Scientist: The target is a glyoxalase-like domain-containing protein from Aquimarina: MSKLFSHASCVLPVSNIDRSIEFYTNKLGFEVTFSWNTPIDYAIVKRENIEIHLTLKEGYEKDEFIHTNIYVFVNDIQLLHEEYTSKHVTFYRDLNDQEYGMTDFDIMDLDGHILTFGMIN

The starting nanobody, numbered sequentially, is: QVQLQESGGGLVQAGGSLRLSCAASGRTSSIAEMGWFRQAPGKEREFVAAVVTVNDLTYNADSVKGRFTISRDNAKNTVSLQMNSLKPEDTAVYYCAAGPYLKEGGGRNIYWGQGTQVTVSS

In silico complex, binder last:
Amino acid sequence: MSKLFSHASCVLPVSNIDRSIEFYTNKLGFEVTFSWNTPIDYAIVKRENIEIHLTLKEGYEKDEFIHTNIYVFVNDIQLLHEEYTSKHVTFYRDLNDQEYGMTDFDIMDLDGHILTFGMIN
Amino acid sequence: QVQLQESGGGLVQAGGSLRLSCAASGRTSSIAEMGWFRQAPGKEREFVAAVVTVNDLTYNADSVKGRFTISRDNAKNTVSLQMNSLKPEDTAVYYCAAGPYLKEGGGRNIYWGQGTQVTVSS
């Protein structure tokens, strides 16, 4: 019996989509798998099975509430942390063990969206 | 292992201005946000303003929006709060804070300063 659900993706509003694409690809190791319009106003970036949609919203400001927008489960959190360190990624919250049984860290993108990457202790 | 040293508090007339400053020392490389809380007599401590260290995004509580401006000097690990158009209701002890998610009350990894009194006379 095939599953009813296939996968899920988050959709993040961004103020400068070209710069956001550059951040997700050059710093976080994603690749662009889709873009729309010229100039681009919608893009999809993907790394393995993790897919993020970027939608241009001129004047977007995230100024009310900082929270995790996506939790990415990682099979080797130490290896990922080493990769991002070597790429000079700045961690919003550095790698640490949490009471809820995960070892995780936070990356903030250019518009204040939080990606949390974590692995079970 | 982060120490916060506040300065700049004092007495000021309503309508006046003050500038608070906070210097961070110790293991400062992992501080997610720096910011300010305040506590008036008989009230709970409330969020005032914060700046995100990785990209200098700032945010303020609604009660001070347009009147208070937070800024950061990354080279000196300092944050400043410029307080304009002060009101008697702004009278409180102001605390510097450092850590993640300050507006949401932070997590367990919040470092606090000792507090500096701001008194606004009518």
């Amino acid at each position: 019996m095939s599953k009813l659900f296939s996968h899920a993706s988050c959709v993040l509003p961004v103020s400068n989509i070209d710069r956001s694409i550059e951040f997700y690809t050059n710093k976080l190791g994603f690749e662009v798998t889709f873009s729309w319009n010229t100039p681009i106003d919608y893009a999809i970036v993907k790394r393995e099975n993790i897919e993020i949609h970027l939608t241009l919203k001129e004047g977007y400001e995230k100024d009310e509430f900082i929270h995790t927008n996506i939790y990415v489960f990682v099979n080797d959190i130490q290896l990922l942390h080493e990769e991002y360190t070597s790429k000079h990624v700045t961690f919003y919250r550095d790698l640490n063990d949490q009471e809820y049984g995960m070892t995780d860290f936070d990356i903030m993108d250019l518009d204040g969206h939080i990606l949390t990457f974590g692995m079970i202790n | 292992q982060v120490q916060l040293q506040e300065s700049g508090g004092g007495l000021v007339q309503a309508g006046g201005s003050l500038r608070l400053s906070c210097a961070a020392s110790g293991r400062t490389s992992s501080i997610a946000e720096m910011g300010w809380f305040r506590q008036a007599p008989g009230k709970e401590r409330e969020f005032v303003a914060a700046v995100v260290t990785v990209n200098d995004l700032t945010y303020n509580a609604d009660s001070v929006k347009g009147r208070f401006t937070i800024s950061r000097d990354n080279a000196k690990n300092t944050v400043s709060l410029q307080m304009n158009s002060l009101k008697p209701e702004d009278t409180a002890v102001y605390y510097c804070a450092a850590g993640p998610y300050l507006k949401e009350g932070g997590g367990r990894n919040i470092y606090w300063g000792q507090g500096t009194q701001v008194t606004v006379s009518s």

Colleague: Every structure and binding outcome here is a prediction, with no experimental data behind it.

Scientist: Binder Ala32 and Val52 rest against target Tyr92, and Val52 also meets Met108. In which direction do A32P and V52L push binding?

Colleague: Downward, by prediction. No reliable pose emerges. Proline may strain CDR1, or leucine may crowd the target.

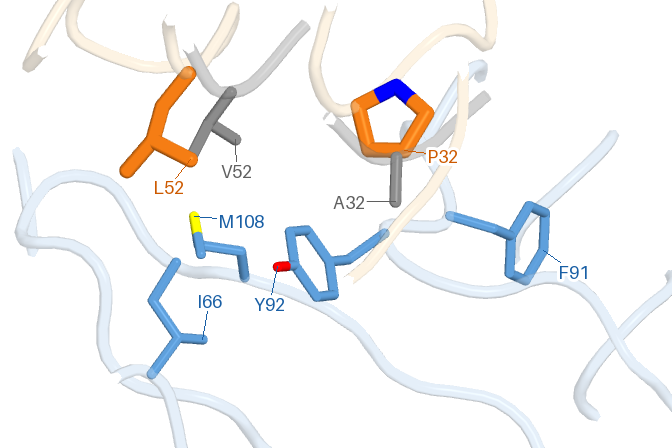
A32P and V52L near target Tyr92 and Met108, with old side chains gray, new ones orange and target residues blue. In every panel, a dashed line is a polar contact in that particular model; some don't hold up in repeat predictions, and the text doesn't count them.

Scientist: In CDR2, Val54 touches target Thr90 and Met108, while Leu57 grazes Lys62 and Gly112. Would binding be better or worse after V54I and L57R?

Colleague: Better, as modelled, so this becomes the incumbent. Ile54 also reaches target Tyr92, while Arg57 lies against Glu61 and hydrogen-bonds to the Lys62 backbone. Fuller hydrophobic contact or a positive charge beside an acidic loop could explain it.

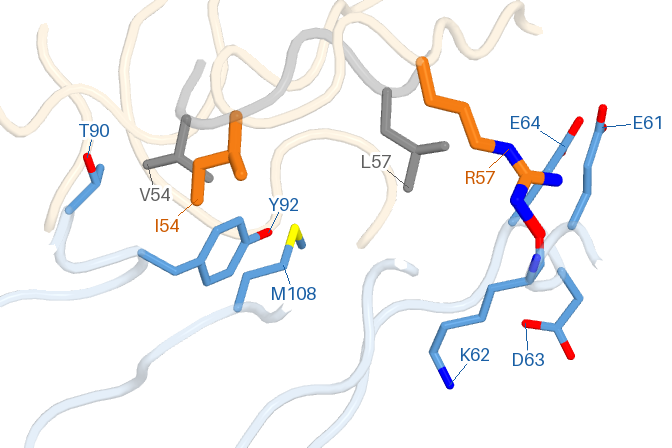
V54I and L57R with target Glu61, Lys62, Thr90, Tyr92 and Met108.

Scientist: CDR3's Pro100 sits against target Tyr92 and Arg93. Does P100N enhance binding?

Colleague: Yes, predicted binding improves, and the mutation is kept. Asn100 hydrogen-bonds to the target's Tyr92 backbone, which proline cannot do. That may help, though other contacts shift too: binder Asn55 gains target Leu110, and binder Tyr101 loses its bond to Asp106.

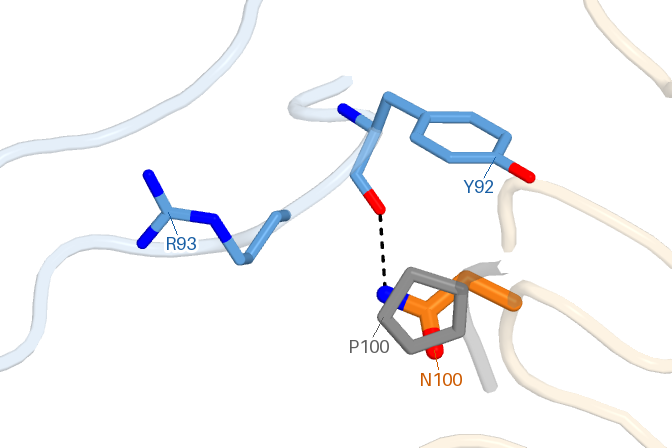
P100N with target Tyr92 and Arg93.

Scientist: CDR3's Arg108 only brushes target Asn96 and Asp97. Which way does R108Q move binding?

Colleague: Downward in the predictions. Gln108 hydrogen-bonds to target Gln98 and binder Tyr101 regains Asp106, but binder Asn55 loses Leu110. That trade doesn't clearly explain the decline.

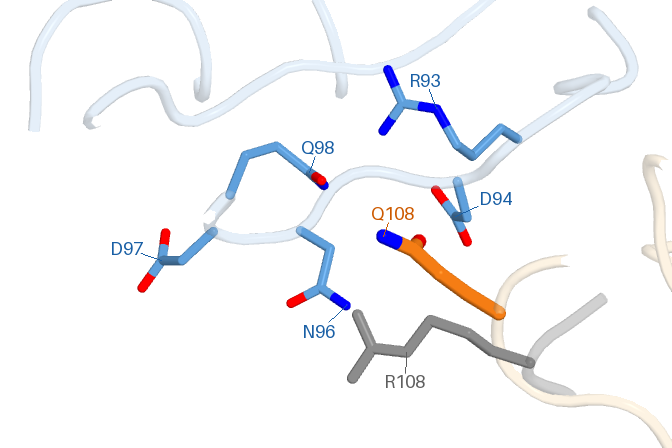
R108Q with target Asn96, Asp97 and Gln98.

Scientist: CDR2's Tyr59 leans on target Glu64. Better or worse after Y59F?

Colleague: Neither; predicted binding is similar, so the incumbent stays. Phenylalanine keeps that contact, suggesting the hydroxyl is dispensable.

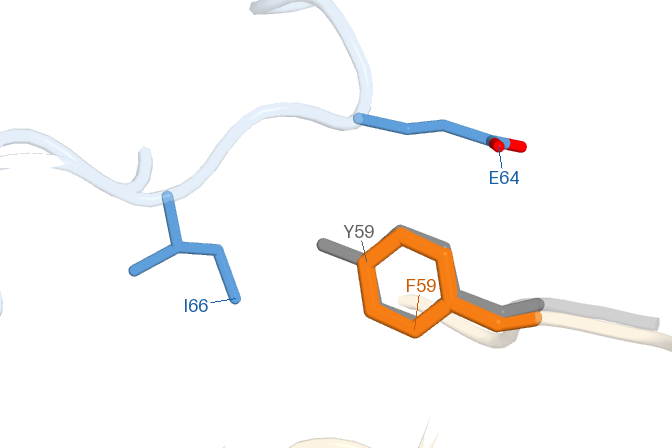
Y59F with target Glu64 and Ile66.

Scientist: Binder Ile54 contacts target Thr90 and Met108. Is binding enhanced by I54D?

Colleague: No, it is expected to fall sharply, and the pose becomes uncertain. Burying a charge against this largely hydrophobic patch is probably costly.

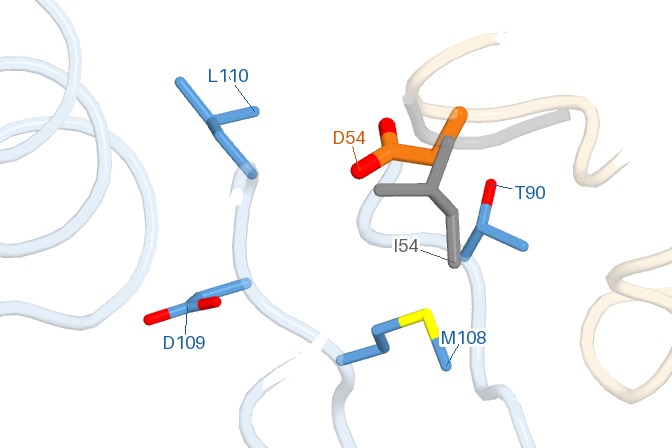
I54D, overlaid on the incumbent's pose, with target Thr90 and Met108.

Scientist: Binder Ala32 touches target Tyr92. CDR3's Tyr101 lies against Ile66 and Tyr92, with a backbone hydrogen bond to the latter. Where do A32T and Y101A push binding?

Colleague: Far downward, by prediction, leaving no dependable pose. Removing the ring plausibly hollows out the interface, although threonine could also crowd it.

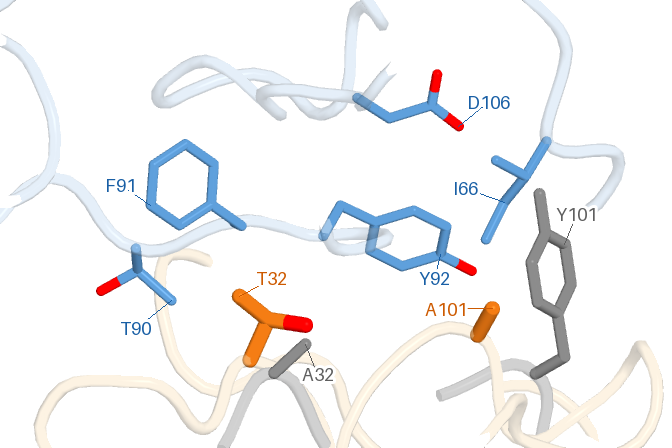
A32T and Y101A with target Ile66, Tyr92 and Asp106.

Scientist: CDR2's Asn55 touches target Leu110 and hydrogen-bonds to its backbone. Would N55S bind better or worse?

Colleague: Much worse, the predictions say, with no settled placement. Serine may be too short to make that bond, or may alter the loop's shape.

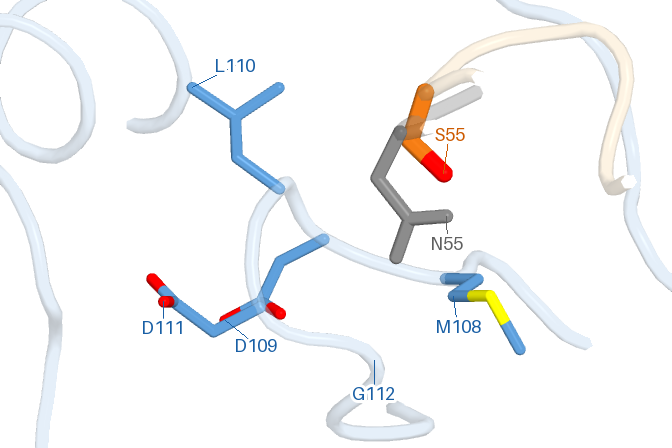
N55S with target Asp109, Leu110 and Asp111.

Scientist: CDR1's Ser29 skims target Thr90, and binder Arg108 skims Asn96 and Asp97. Do S29D and R108Q enhance binding?

Colleague: No, computed binding is essentially unaltered, and neither is kept. Asp29 stays marginal at target Thr90, as does Gln108 at Asn96. These contacts don't reveal why the pair fares better than R108Q alone.

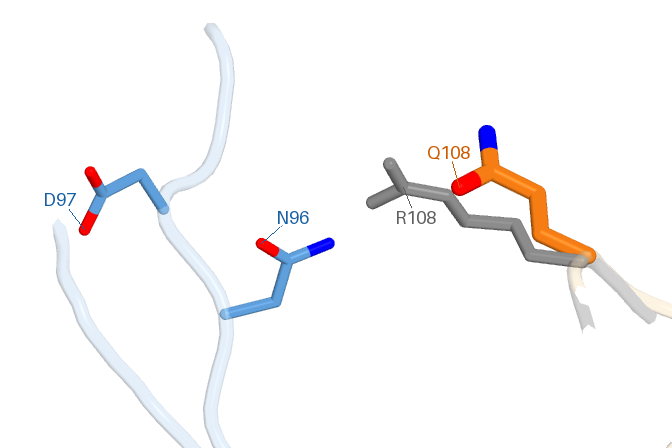
R108Q with target Asn96 and Asp97.

Scientist: Binder Ser29 grazes target Thr90, while CDR3's Lys103 forms a salt bridge with Glu64. In which direction do S29T and K103F send binding?

Colleague: Steeply downward, as modelled, without a trustworthy pose. Losing the charge pair is a likely cause, but S29T may contribute.

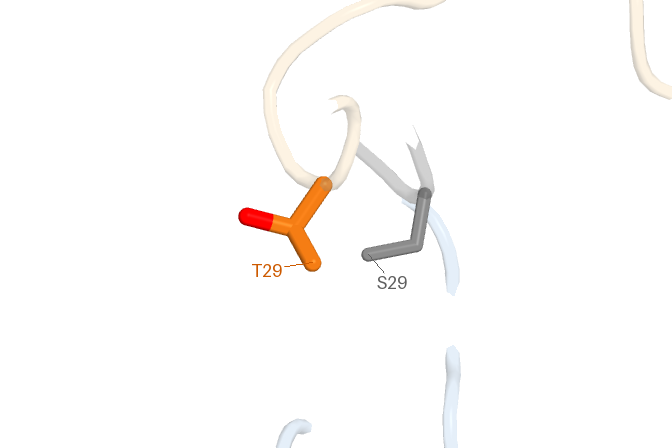
S29T, overlaid on the incumbent's pose, with no target residue close enough to draw.

Scientist: CDR3's Gly106 has no lasting target contact, and Arg108 brushes target Asn96 and Asp97. Better or worse after G106R and R108Q?

Colleague: Far better, by prediction, making this the incumbent. Gln108 rests on target Arg93 and hydrogen-bonds to Asn96 and Gln98, while Arg106 only grazes Ile66 and His67. Framework Lys65 gains a salt bridge to target Glu64, though binder Asn55 and Asn100 lose their bonds to the target backbone. Since R108Q alone was unfavorable, Arg106 appears to make the difference, perhaps by reshaping CDR3 or restoring positive charge.

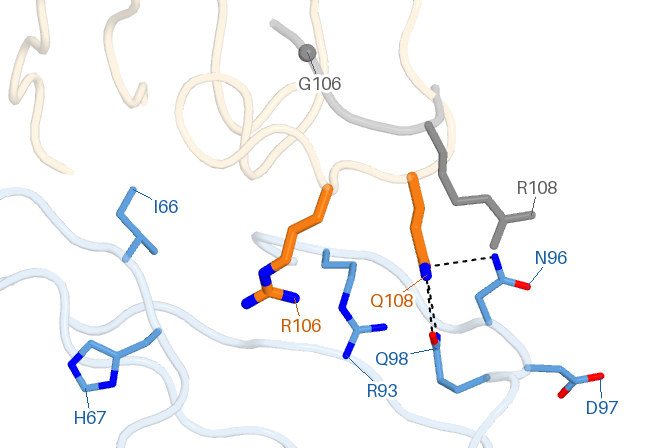
G106R and R108Q with target Ile66, His67, Arg93, Asn96 and Gln98.

Scientist: Binder Ile54 contacts target Thr90, Tyr92 and Met108. CDR3's Glu104 lies along Phe65 and Ile66, hydrogen-bonding to the Ile66 backbone. Do I54M and E104D enhance binding?

Colleague: No, predicted binding is greatly diminished. Met54 keeps target Met108 but trades Thr90 and Tyr92 for Leu110. Asp104, probably too short, loses the bond and merely brushes Phe65. Either could be responsible.

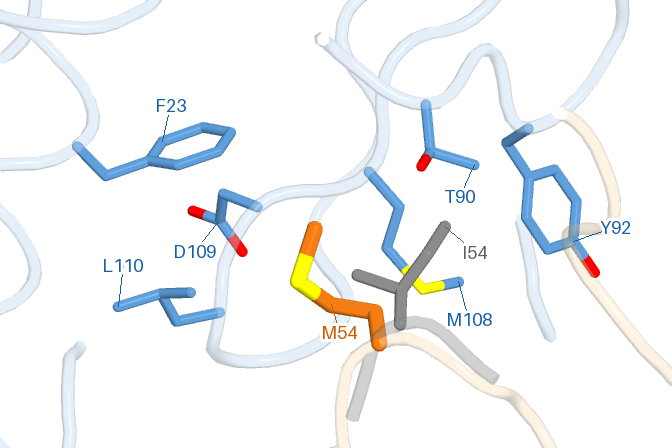
I54M with target Thr90, Tyr92, Met108 and Leu110.

Scientist: CDR1's Ser30 skims target Phe91. Binder Tyr101 contacts Ile66 and Arg93 and hydrogen-bonds to Tyr92 and Asp106. Which way do S30W and Y101V move binding?

Colleague: Far downward in the predictions, with no convincing pose. Valine, like alanine, presumably cannot span the ring's site, though the bulky tryptophan may also interfere.

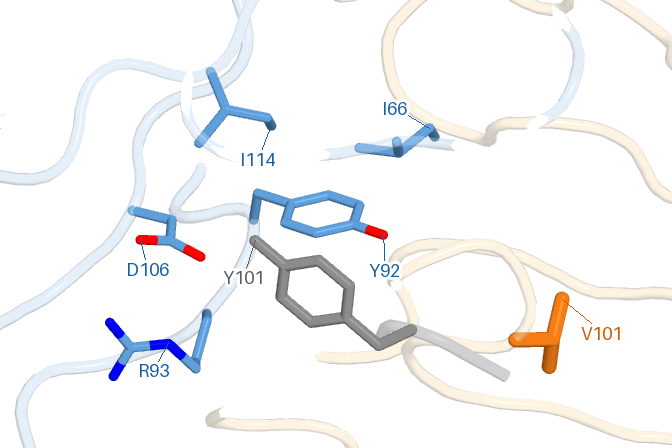
Y101V with target Ile66, Tyr92, Arg93 and Asp106.

Scientist: Binder Glu104 engages target Phe65 and Ile66, and binder Gln108 engages Arg93, Asn96 and Gln98. Better or worse after E104L and Q108Y?

Colleague: Much worse, as computed. Tyr108 keeps its target neighbors but loses the bond to Asn96. Leu104 cannot make glutamate's backbone bond and only grazes Ile66. Hydrophobic bulk seems a poor substitute for these polar links.

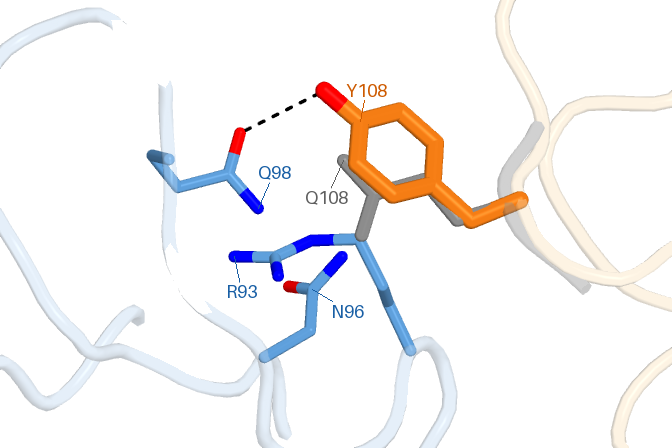
Q108Y with target Arg93, Asn96 and Gln98.

Scientist: Binder Ile54 meets target Thr90, Tyr92 and Met108, and binder Glu104 bonds to the Ile66 backbone. Is binding enhanced by I54N and E104I?

Colleague: No, a large drop is predicted, and the pose is unresolved. A polar group at the hydrophobic patch and a nonpolar one at the backbone site could each be mismatched.

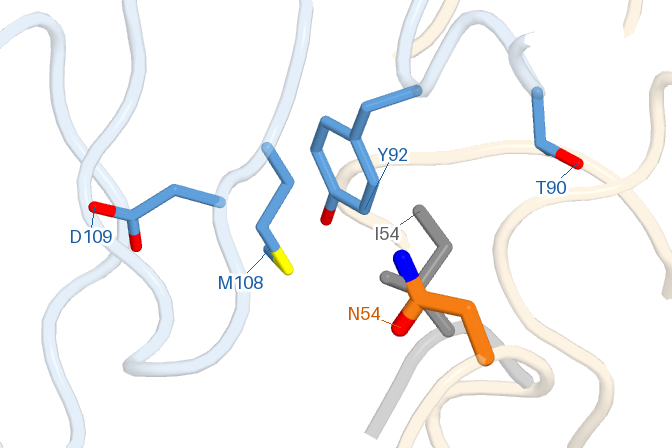
I54N, overlaid on the incumbent's pose, with target Thr90, Tyr92 and Met108.

Scientist: Binder Asn100 touches target Tyr92 and Arg93, while binder Gln108 touches Arg93 and bonds to Asn96 and Gln98. Where do N100P and Q108K push binding?

Colleague: Sharply downward, by prediction. Pro100 keeps the same neighbors, but Lys108 swaps glutamine's contacts for a bond to the target's Asp97 backbone. Binder Tyr101 also sits less closely against Asp106. Lost amide bonds or a stiffer loop could account for it.

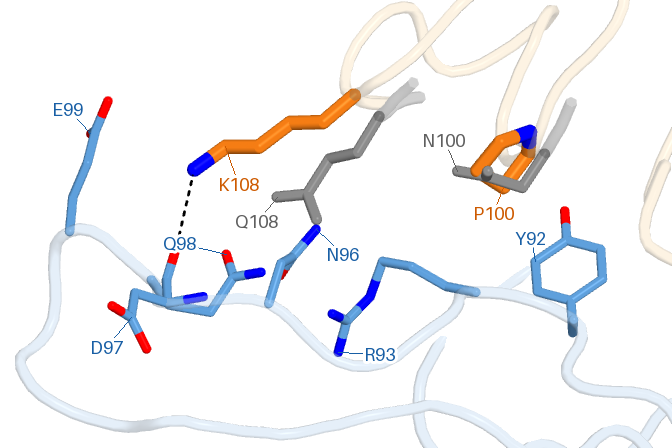
N100P and Q108K with target Tyr92, Arg93, Asn96, Asp97 and Gln98.

Scientist: Binder Ser29 grazes target Thr90, and binder Arg106 grazes Ile66 and His67. Better or worse after S29R and R106N?

Colleague: Far worse, the predictions indicate, with no credible pose. Such faint contacts don't explain it. An indirect role for Arg106 would fit, but S29R cannot be excluded.

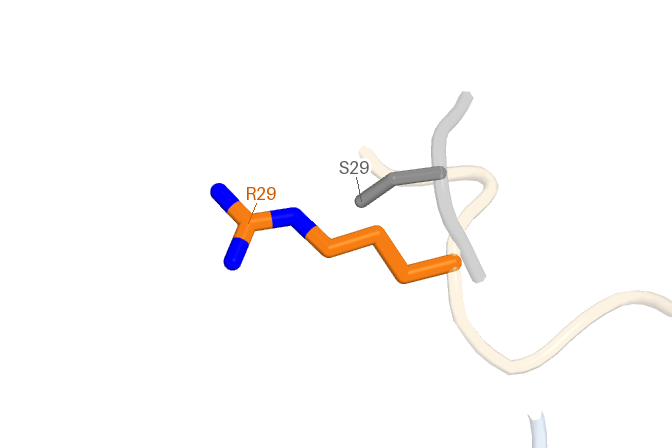
S29R, overlaid on the incumbent's pose, with no target residue near enough to show.

Scientist: Which design is best overall?

Colleague: The incumbent carrying V54I, L57R, P100N, G106R and R108Q, predicted to bind far better than the start, with a confidently modelled interface: QVQLQESGGGLVQAGGSLRLSCAASGRTSSIAEMGWFRQAPGKEREFVAAVVTINDRTYNADSVKGRFTISRDNAKNTVSLQMNSLKPEDTAVYYCAAGNYLKEGRGQNIYWGQGTQVTVSS

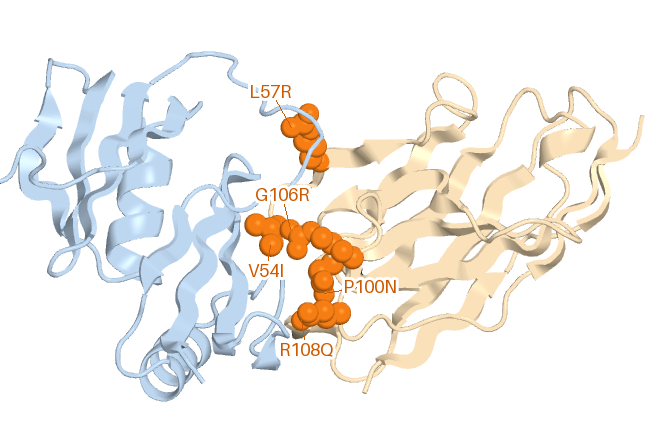
The final complex, target pale blue and binder pale orange, with side chains that differ from the start as orange spheres.

Scientist: What does this target want from a binder?

Colleague: The predictions favor covering target Tyr92, Met108 and Ile66 with binder Ala32, Val52, a branched hydrophobic residue at 54 and the Tyr101 ring, with binder Glu33 hydrogen-bonding to Tyr92 and Asn100 alongside.

Along the target's acidic loop from Glu61 to Glu64, they favor binder Arg57, Lys65 and Lys103, plus an aromatic at 59. Binder Glu104 supplies the reach and polarity for the target's Ile66 backbone. Binder Gln108 suits target Asn96 and Gln98, but is favorable only alongside Arg106.

They argue against a charge at binder position 54, serine at 55, small residues at 101, and shorter or nonpolar ones at 104. The warnings for 101 and 104 are less certain, because those mutations always came paired with others.